# Fitting a nanobody to the terminase small subunit

The nanobody covers a largely helical surface of the terminase small subunit from Bacillota. Leucine, methionine and alanine supply hydrophobic patches, while glutamates, a loop lysine and several uncharged polar residues offer partners for hydrogen bonds and salt bridges.

Target sequence: MDRITKQTPEGYTAEGVDEAVLLAALGKYEDLYESVEAELELVRLNLQELSKAGKARSATYTMLTGSRFMLEEMQKRLNEPAADVAGRLNALKRQLEPEDDGFRDVE

Starting nanobody: EVQLVESGGGLVQPGGSLRLSCAASGFTFSGAVMAWFRQAPGKEREGVSGIIIIYGRTYYADSVKGRFTISSDNAKNTVYLQMNSLRPEDTAVYYCARGFALFSMILNDSAYDYWGKGTLVTVSS

Predicted starting complex, target first:
Amino acid sequence: MDRITKQTPEGYTAEGVDEAVLLAALGKYEDLYESVEAELELVRLNLQELSKAGKARSATYTMLTGSRFMLEEMQKRLNEPAADVAGRLNALKRQLEPEDDGFRDVE
Amino acid sequence: EVQLVESGGGLVQPGGSLRLSCAASGFTFSGAVMAWFRQAPGKEREGVSGIIIIYGRTYYADSVKGRFTISSDNAKNTVYLQMNSLRPEDTAVYYCARGFALFSMILNDSAYDYWGKGTLVTVSS
């Protein structure tokens, strides 16, 4: 995917890019952002319902717990300010140092 | 306790229409993900359409897009499948399903934990 904006000290620019291309691209990312939030909200609700029904050890609960973790990481990355690629890579390397990341087993 | 009762199947000519209904009970309807699946003789069960009730967000298999419409009546705890421009290849037993599907798995039958008994749709001249 070719980049269509340029980051400058003043923000993003898109000189010479057709408005329809910008709107289509922005719309895709806005849809992704909203979809991640909506799915995470539903997953949290379903986990609560399964827990109340005594199904917290079920295969469905385990799958949804893994999905919650992934959706939370996606939300964090979507909410991060625009940053240079090197800065984001360094942050990811620190996150991969030893810590609990909530592995999910297949039943 | 959870019950899903399909109705509205039958015999119809190619190009015709049918409306399937799925009456649901025994769970909080607004928090559910509901879907229609179908299984033709000798074939695997496949996802047809799904709806996330709380958001009203709908999903369709490519083979039915533009011809089928899923909807719900939350006051009646009922999901509908309006099937238009029916073709012989739409002949199948149609099943209503309830689950907690992830958005990428709405049409995947492994995401559904309760199933109706099915209603037969036959499209034949």

Every structure here is a computed model, and every outcome is a prediction from scoring such models, with nothing measured. Numbering is sequential along each chain, not by an antibody scheme. Substitutions are always in the nanobody, and each mutant is compared with the template, the best design so far. The starting nanobody has no reliable pose on the target, so its contacts are unknown.

## 1. Tyr55Phe and Ser104Arg

This mutant removes a hydroxyl in CDR2 and puts a long cationic side chain in CDR3, at positions with no known contacts. The pair is predicted to diminish binding. No dependable pose emerges to explain why, and the template stays.

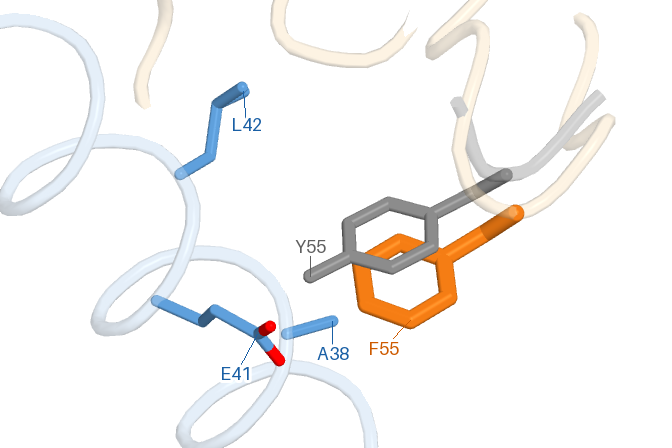
Tyr55Phe is shown with target Ala38, Glu41 and Leu42, with the old side chain gray, the new one orange and target residues blue. Only one of the repeated predictions is pictured each time, with dashes for its possible hydrogen bonds; the text goes by what most predictions agree on, which may be fewer bonds.

## 2. Leu102Phe and Phe103Tyr

Neighboring CDR3 residues grow, one becoming aromatic and the other gaining a hydroxyl. The mutant underperforms in silico. Its placement is as uncertain as the template's, so no contact can be blamed.

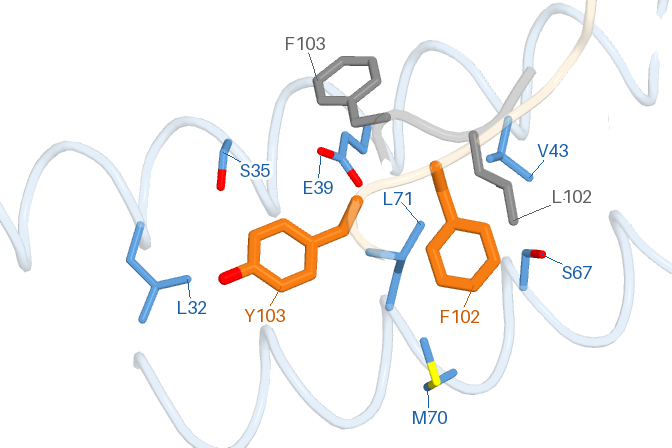
Leu102Phe and Phe103Tyr appear with target Leu32, Ser35, Glu39, Val43, Ser67, Met70 and Leu71.

## 3. Val33Leu and Leu102Gly

A CDR1 valine lengthens while a CDR3 leucine loses its side chain. Together the substitutions are expected to hurt. Glycine may loosen the loop, but without a trustworthy pose that is conjecture.

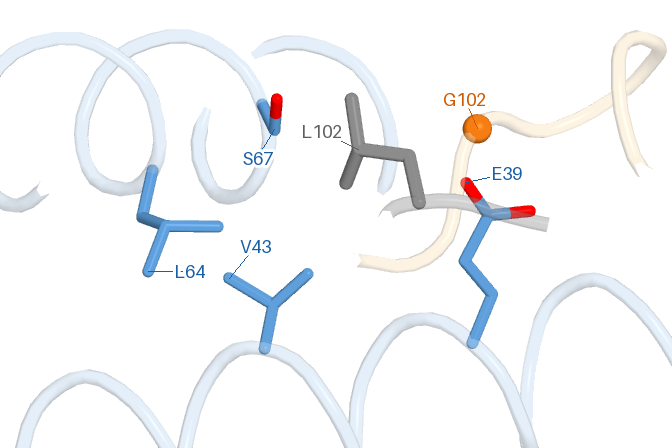
Leu102Gly is drawn with target Glu39, Val43, Leu64 and Ser67.

## 4. Ile52Ser and Phe100Ile

A small polar residue replaces isoleucine in CDR2, and a branched side chain replaces a ring in CDR3. The result is inferior by the score. Both substitutions remove hydrophobic surface, though the pose is too uncertain to link that to lost packing.

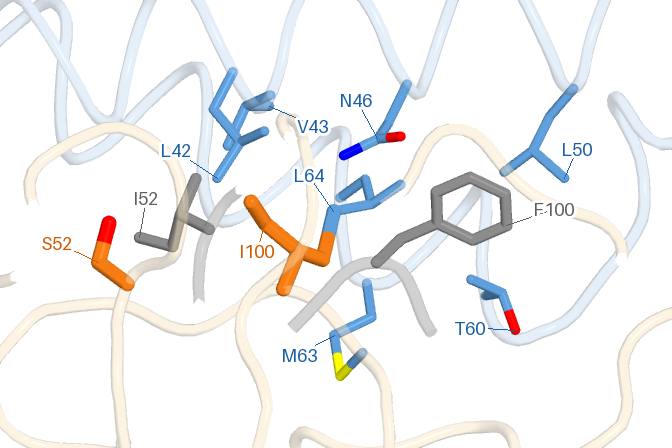
Phe100Ile and Ile52Ser are shown with target Leu42, Val43, Asn46, Leu50, Thr60, Met63 and Leu64.

## 5. Thr28Gln and Phe100Leu

CDR1 receives a longer polar side chain, and the same CDR3 ring becomes leucine. The pair is predicted to be harmless but no real improvement, so the template is unchanged.

This mutant does adopt a defined pose. Leu100 lies against target Asn46 and Leu64 and makes a backbone hydrogen bond with that asparagine, while Gln28 only grazes target Glu49. A clearer pose need not bring a better score.

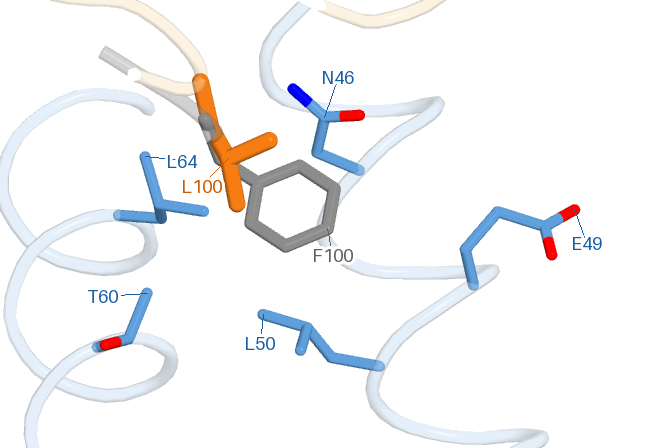
Phe100Leu appears with target Asn46, Glu49, Leu50, Thr60 and Leu64.

## 6. Phe100Trp and Phe103Trp

Both CDR3 phenylalanines, whose partners in the template are unknown, become tryptophan. This is predicted to be harmful. The larger rings may be hard to accommodate, but no reliable complex is available to show a clash.

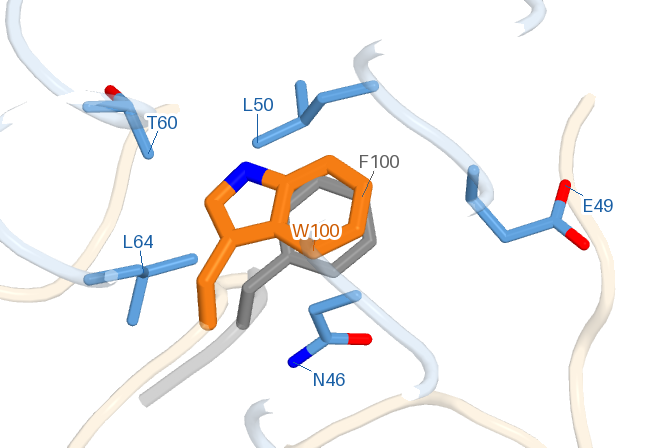
Phe100Trp is drawn with target Asn46, Glu49, Leu50, Thr60 and Leu64.

## 7. Leu102Tyr and Tyr114Lys

CDR3 gains an aromatic ring at one position and trades another for a positive charge at its end. By the score, the mutant is inferior. Its placement remains unresolved, as does the cause.

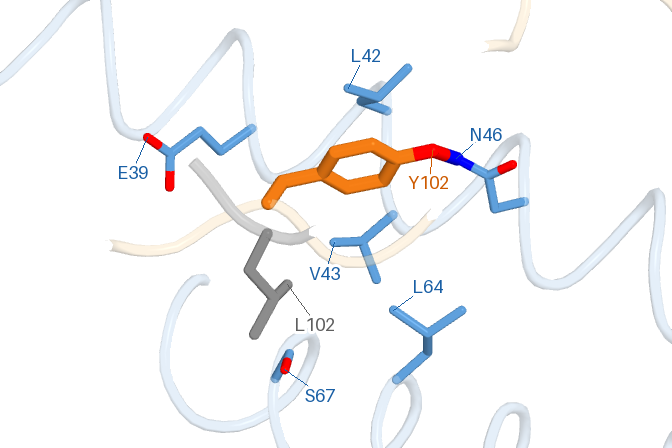
Leu102Tyr is shown with target Glu39, Leu42, Val43, Asn46, Leu64 and Ser67.

## 8. Gly31Ala and Asp113Glu

Each substitution adds a single carbon, in CDR1 and CDR3 respectively, to a residue without established contacts. The pair is predicted to boost binding, and this mutant becomes the template.

The nanobody now has a defined pose. Ala31 rests on target Leu45 and makes a backbone hydrogen bond with target Asn46, while Glu113 hydrogen-bonds to target Thr60. The methyl group plausibly adds packing and steadies CDR1, and the longer acid may reach a partner that aspartate cannot. Neither substitution is tested alone, so they share the credit.

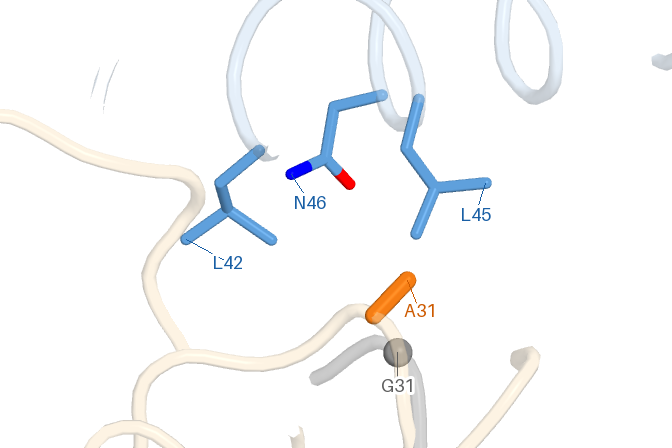
Gly31Ala appears with target Leu42, Leu45 and Asn46.

## 9. Tyr55His and Tyr114Trp

In the new template, Tyr55 sits against target Ala38 and hydrogen-bonds to both its backbone and target Glu41. Tyr114 hydrogen-bonds to target Lys55. Exchanging these tyrosines for other aromatic residues is expected to hurt.

The pose becomes uncertain again. Histidine is shorter than tyrosine and tryptophan holds its donor elsewhere, so the original bonding geometry may be out of reach.

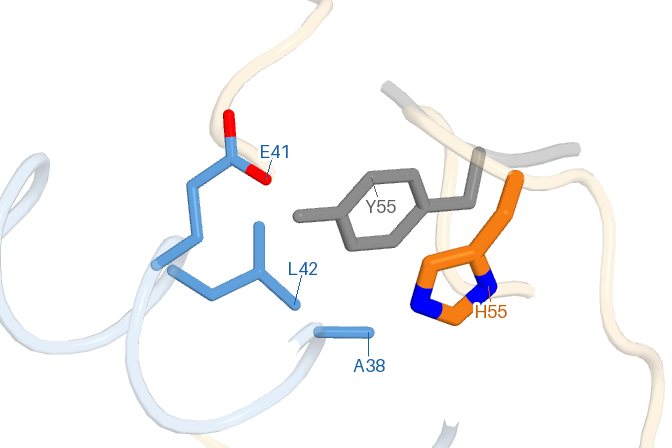
Tyr55His is drawn with target Ala38, Glu41 and Leu42.

## 10. Arg98Thr and Glu113His

These charged residues near the ends of CDR3 hydrogen-bond to target Asn46 and Thr60, respectively. Replacing both is predicted to diminish binding sharply. The mutant has no dependable pose, which suggests that one or both side chains anchor the loop or maintain its shape.

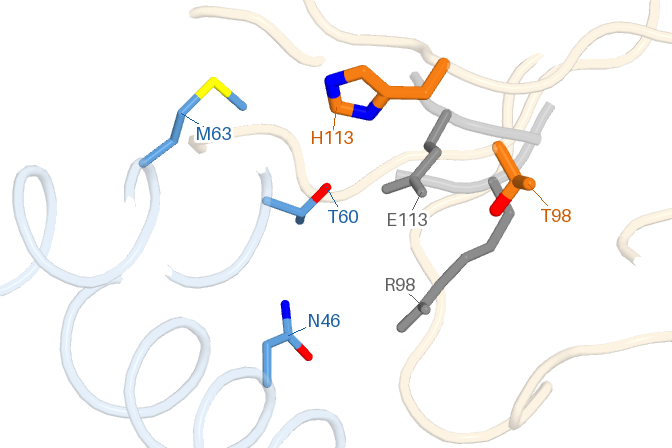
Glu113His and Arg98Thr are shown with target Asn46, Thr60 and Met63.

## 11. Ile54Arg and Phe100Tyr

Ile54 in CDR2 only brushes target Leu42 and Leu45, whereas Phe100 is seated against target Asn46, Leu50, Thr60 and Leu64. The mutant outperforms the template in silico, and both substitutions are carried forward.

Arg54 forms a salt bridge with target Glu41 and lies along that residue and both leucines. Tyr100 keeps the ring's packing partners and adds a backbone hydrogen bond with target Asn46. Arginine seems well suited to an acid bordered by leucines, since it has a hydrocarbon stem and a charged tip, but either substitution could account for the gain.

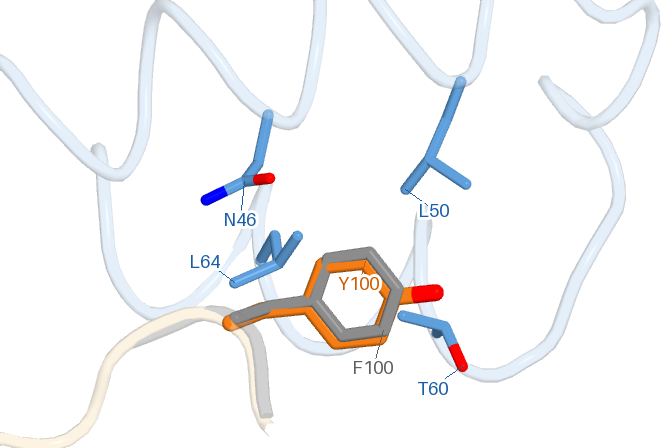
Phe100Tyr appears with target Asn46, Leu50, Thr60 and Leu64.

## 12. Tyr55Leu and Tyr114Thr

Tyr55 still bonds to target Ala38 and Glu41, while Tyr114 now just skims target Lys55. Substituting both is predicted to be very harmful.

Leu55 stays against target Ala38 without the hydrogen bonds, and Thr114 makes no lasting contact. Elsewhere, Arg54 leaves target Leu42, and Arg98 and Tyr100 lose their bonds to target Asn46. New packing of Leu102 against target Glu39 apparently cannot offset this wider disruption.

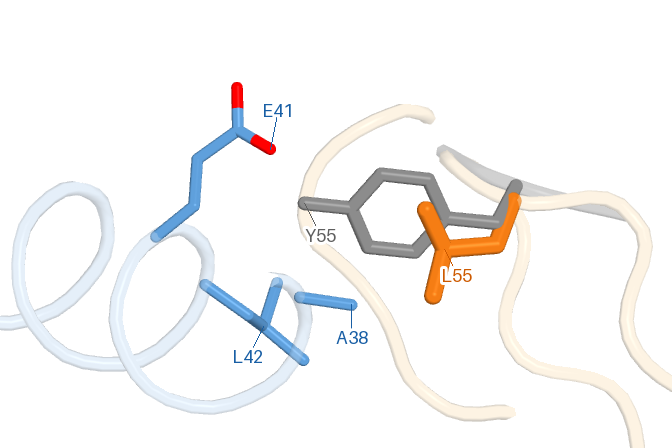
Tyr55Leu is drawn with target Ala38, Glu41 and Leu42.

## 13. Arg54Lys and Arg98Lys

Arg54 pairs with target Glu41 and covers the nearby leucines, and Arg98 bonds to target Asn46. Lysine preserves the charge at both positions. The mutant underperforms in silico.

Lys54 touches target Glu41 and Leu42 without a salt bridge, and Lys98 finds no steady partner. Ala101 gains packing against target Leu42 and Val43, and Tyr114 bonds to target Lys55. However, the backbone bonds of Tyr100 and Leu102 disappear, as does Phe103's contact with target Leu42. Charge alone seems insufficient, and arginine's reach and broad hydrogen-bonding head probably matter at one or both sites.

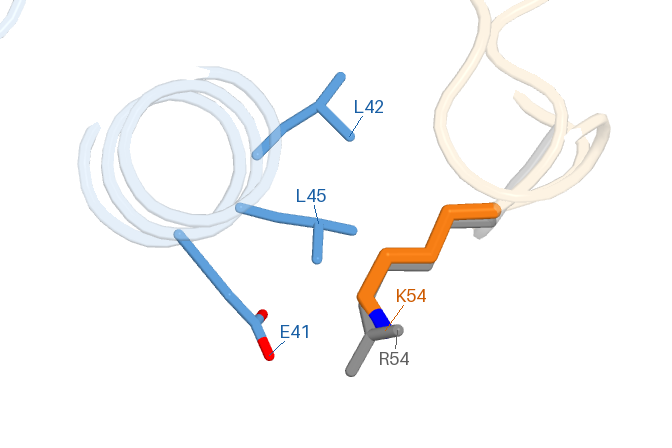
Arg54Lys is shown with target Glu41, Leu42 and Leu45.

## 14. Ala101Pro and Leu102Arg

In CDR3, Ala101 makes glancing contact with target Glu39, Leu42, Val43 and Leu64, and Leu102 has a backbone hydrogen bond with target Glu39. The substitutions are predicted to be helpful, and the mutant takes over as template.

Pro101 has no consistent target contact, while Arg102 leans on target Met70 and forms no salt bridge. The backbone bonds at positions 100 and 102 are gone, so the contacts do not readily explain the gain. Proline might stiffen the loop in a useful shape, but its effect is not isolated.

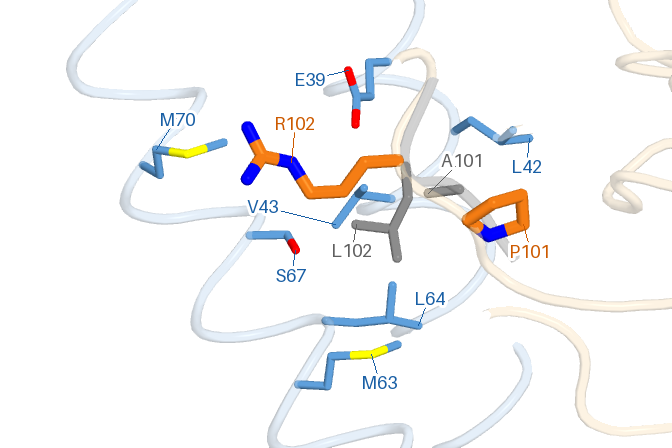
Leu102Arg and Ala101Pro appear with target Glu39, Leu42, Val43, Met63, Leu64, Ser67 and Met70.

## 15. Arg98Thr and Phe103Lys

Arg98 bonds to target Asn46. Phe103 covers target Ala38, Glu39 and Leu42 and makes a backbone hydrogen bond with that glutamate. Changing both is expected to hurt badly.

No reliable pose remains. Despite the nearby acid, lysine may be a poor replacement for a flat hydrophobic ring. Arg98Thr also features in the steep decline of mutant 10, however, and could be responsible for much of this one.

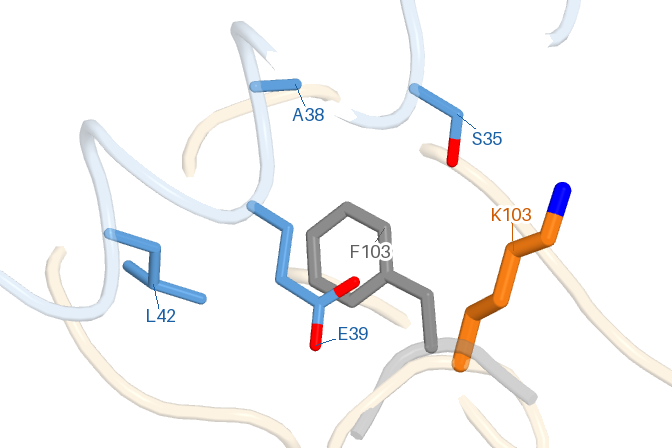
Phe103Lys is overlaid on the template's pose with target Ser35, Ala38, Glu39 and Leu42.

## 16. Phe103Tyr and Tyr114Ser

The ring lying on target Ala38, Glu39 and Leu42 gains a hydroxyl, and Tyr114, which scarcely reaches target Lys55, shrinks. This mutant is far inferior by the score.

It cannot be placed with confidence. The added hydroxyl may fit poorly against the helix, or Tyr114 may support CDR3 in a way that its slight target contact does not reveal.

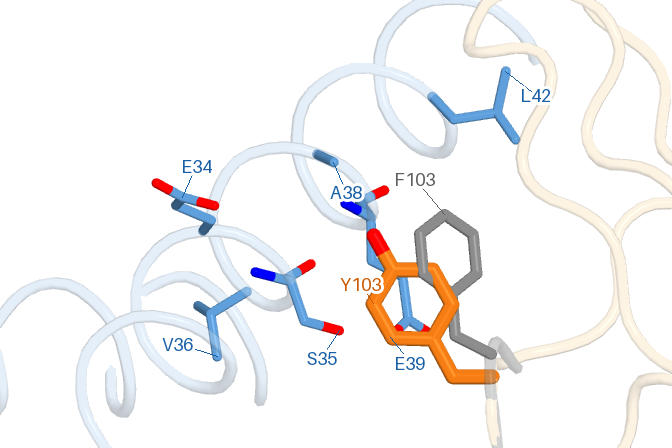
Phe103Tyr is overlaid on the template's pose with target Glu34, Ser35, Val36, Ala38, Glu39 and Leu42.

## 17. Arg54His and Tyr55Val

Both CDR2 residues engage target Glu41, Arg54 through a salt bridge and Tyr55 through a hydrogen bond, and the tyrosine also holds target Ala38. Their replacement is predicted to diminish binding.

His54 hydrogen-bonds to target Glu41 and packs against it and target Leu42, but Val55 hardly meets target Ala38. Losing the salt bridge and the tyrosine's bonds probably costs more than histidine recovers.

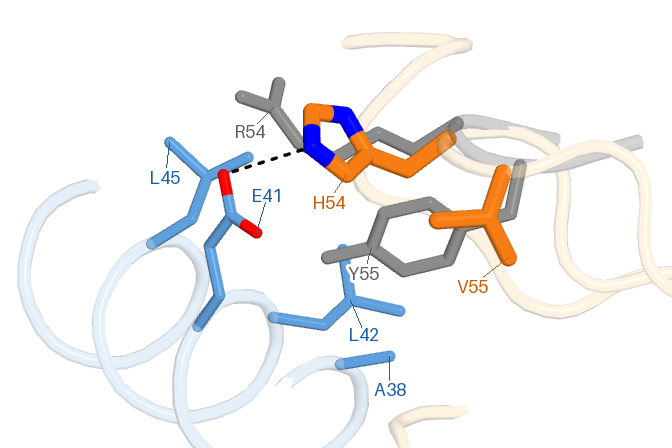
Arg54His and Tyr55Val are drawn with target Ala38, Glu41, Leu42 and Leu45.

## 18. Tyr100Gln and Tyr114Glu

Tyr100 rests on target Asn46, Thr60 and Leu64, and Tyr114 lightly touches target Lys55. With both rings exchanged for flexible polar side chains, the mutant greatly underperforms in silico.

Gln100 keeps target Asn46 and Leu64 but loses the threonine. Glu114 makes no steady contact despite the nearby lysine, and Arg98 loses its bond to target Asn46. One or both rings may help hold CDR3 in position.

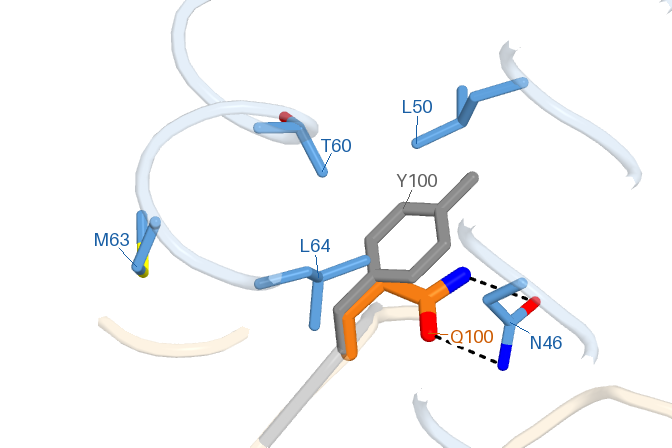
Tyr100Gln is shown with target Asn46, Leu50, Thr60, Met63 and Leu64.

## 19. Tyr55Thr and Tyr114Asp

Short polar residues replace the tyrosine bonded to target Ala38 and Glu41 and the one beside target Lys55. The pair is predicted to be harmful, and the template stays.

Thr55 merely grazes target Ala38, its hydroxyl presumably too close to the backbone to reach tyrosine's partners. Asp114 has no stable contact, and the bond from Arg98 to target Asn46 is lost again. That loss also accompanies Tyr114 substitutions in mutants 12 and 18, hinting that this ring helps position the arginine.

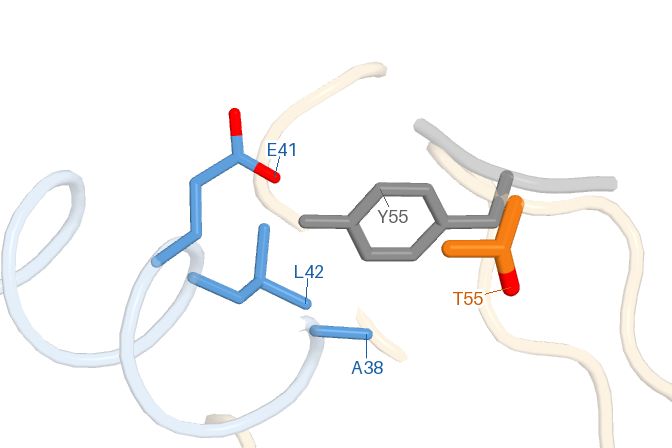
Tyr55Thr appears with target Ala38, Glu41 and Leu42.

## The resulting design

The best design overall is mutant 14, which carries Gly31Ala, Ile54Arg, Phe100Tyr, Ala101Pro, Leu102Arg and Asp113Glu. It is far superior to the starting nanobody by the score, although its interface is predicted with only moderate confidence.

Final sequence: EVQLVESGGGLVQPGGSLRLSCAASGFTFSAAVMAWFRQAPGKEREGVSGIIIRYGRTYYADSVKGRFTISSDNAKNTVYLQMNSLRPEDTAVYYCARGYPRFSMILNDSAYEYWGKGTLVTVSS

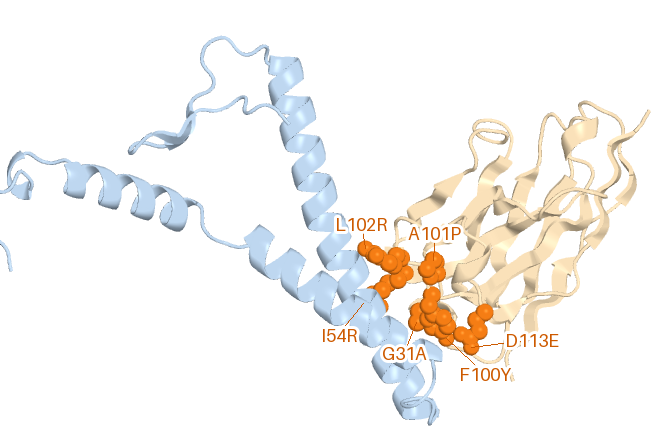
The whole final complex shows the target in pale blue and the nanobody in pale orange, with side chains that differ from the start as orange spheres.

## What this target wants from a binder

Around target Ala38 and Glu41, the predictions favor long hydrogen-bond donors from CDR2: arginine at 54 for the salt bridge, and tyrosine at 55 for packing and polar reach. Around target Leu45 and Asn46, they favor a small alanine at 31 and a hydrogen-bonding arginine at 98. Thr28 and Glu113 add polar links to target Glu49 and Thr60, respectively.

Aromatic residues carry much of the modelled CDR3 packing, with Tyr100 on target Asn46, Thr60 and Leu64, and Phe103 on target Ala38, Glu39 and Leu42. Leucine at 100 appears tolerable in the starting background, so a ring there may not be essential. Pro101 and Arg102 are favored as a pair, with the arginine reaching target Met70. Tyr114 is worth keeping despite its marginal contact, since every mutant that replaces it is inferior by the score.

The predictions argue against shortening Tyr55, replacing Arg98, assuming lysine can stand in for arginine, making position 103 more polar, or enlarging both 100 and 103 to tryptophan. An acid at 114 gains no salt bridge with target Lys55. Because every mutant changes two residues, each single-position preference remains an inference, best supported where similar outcomes recur with different partner substitutions.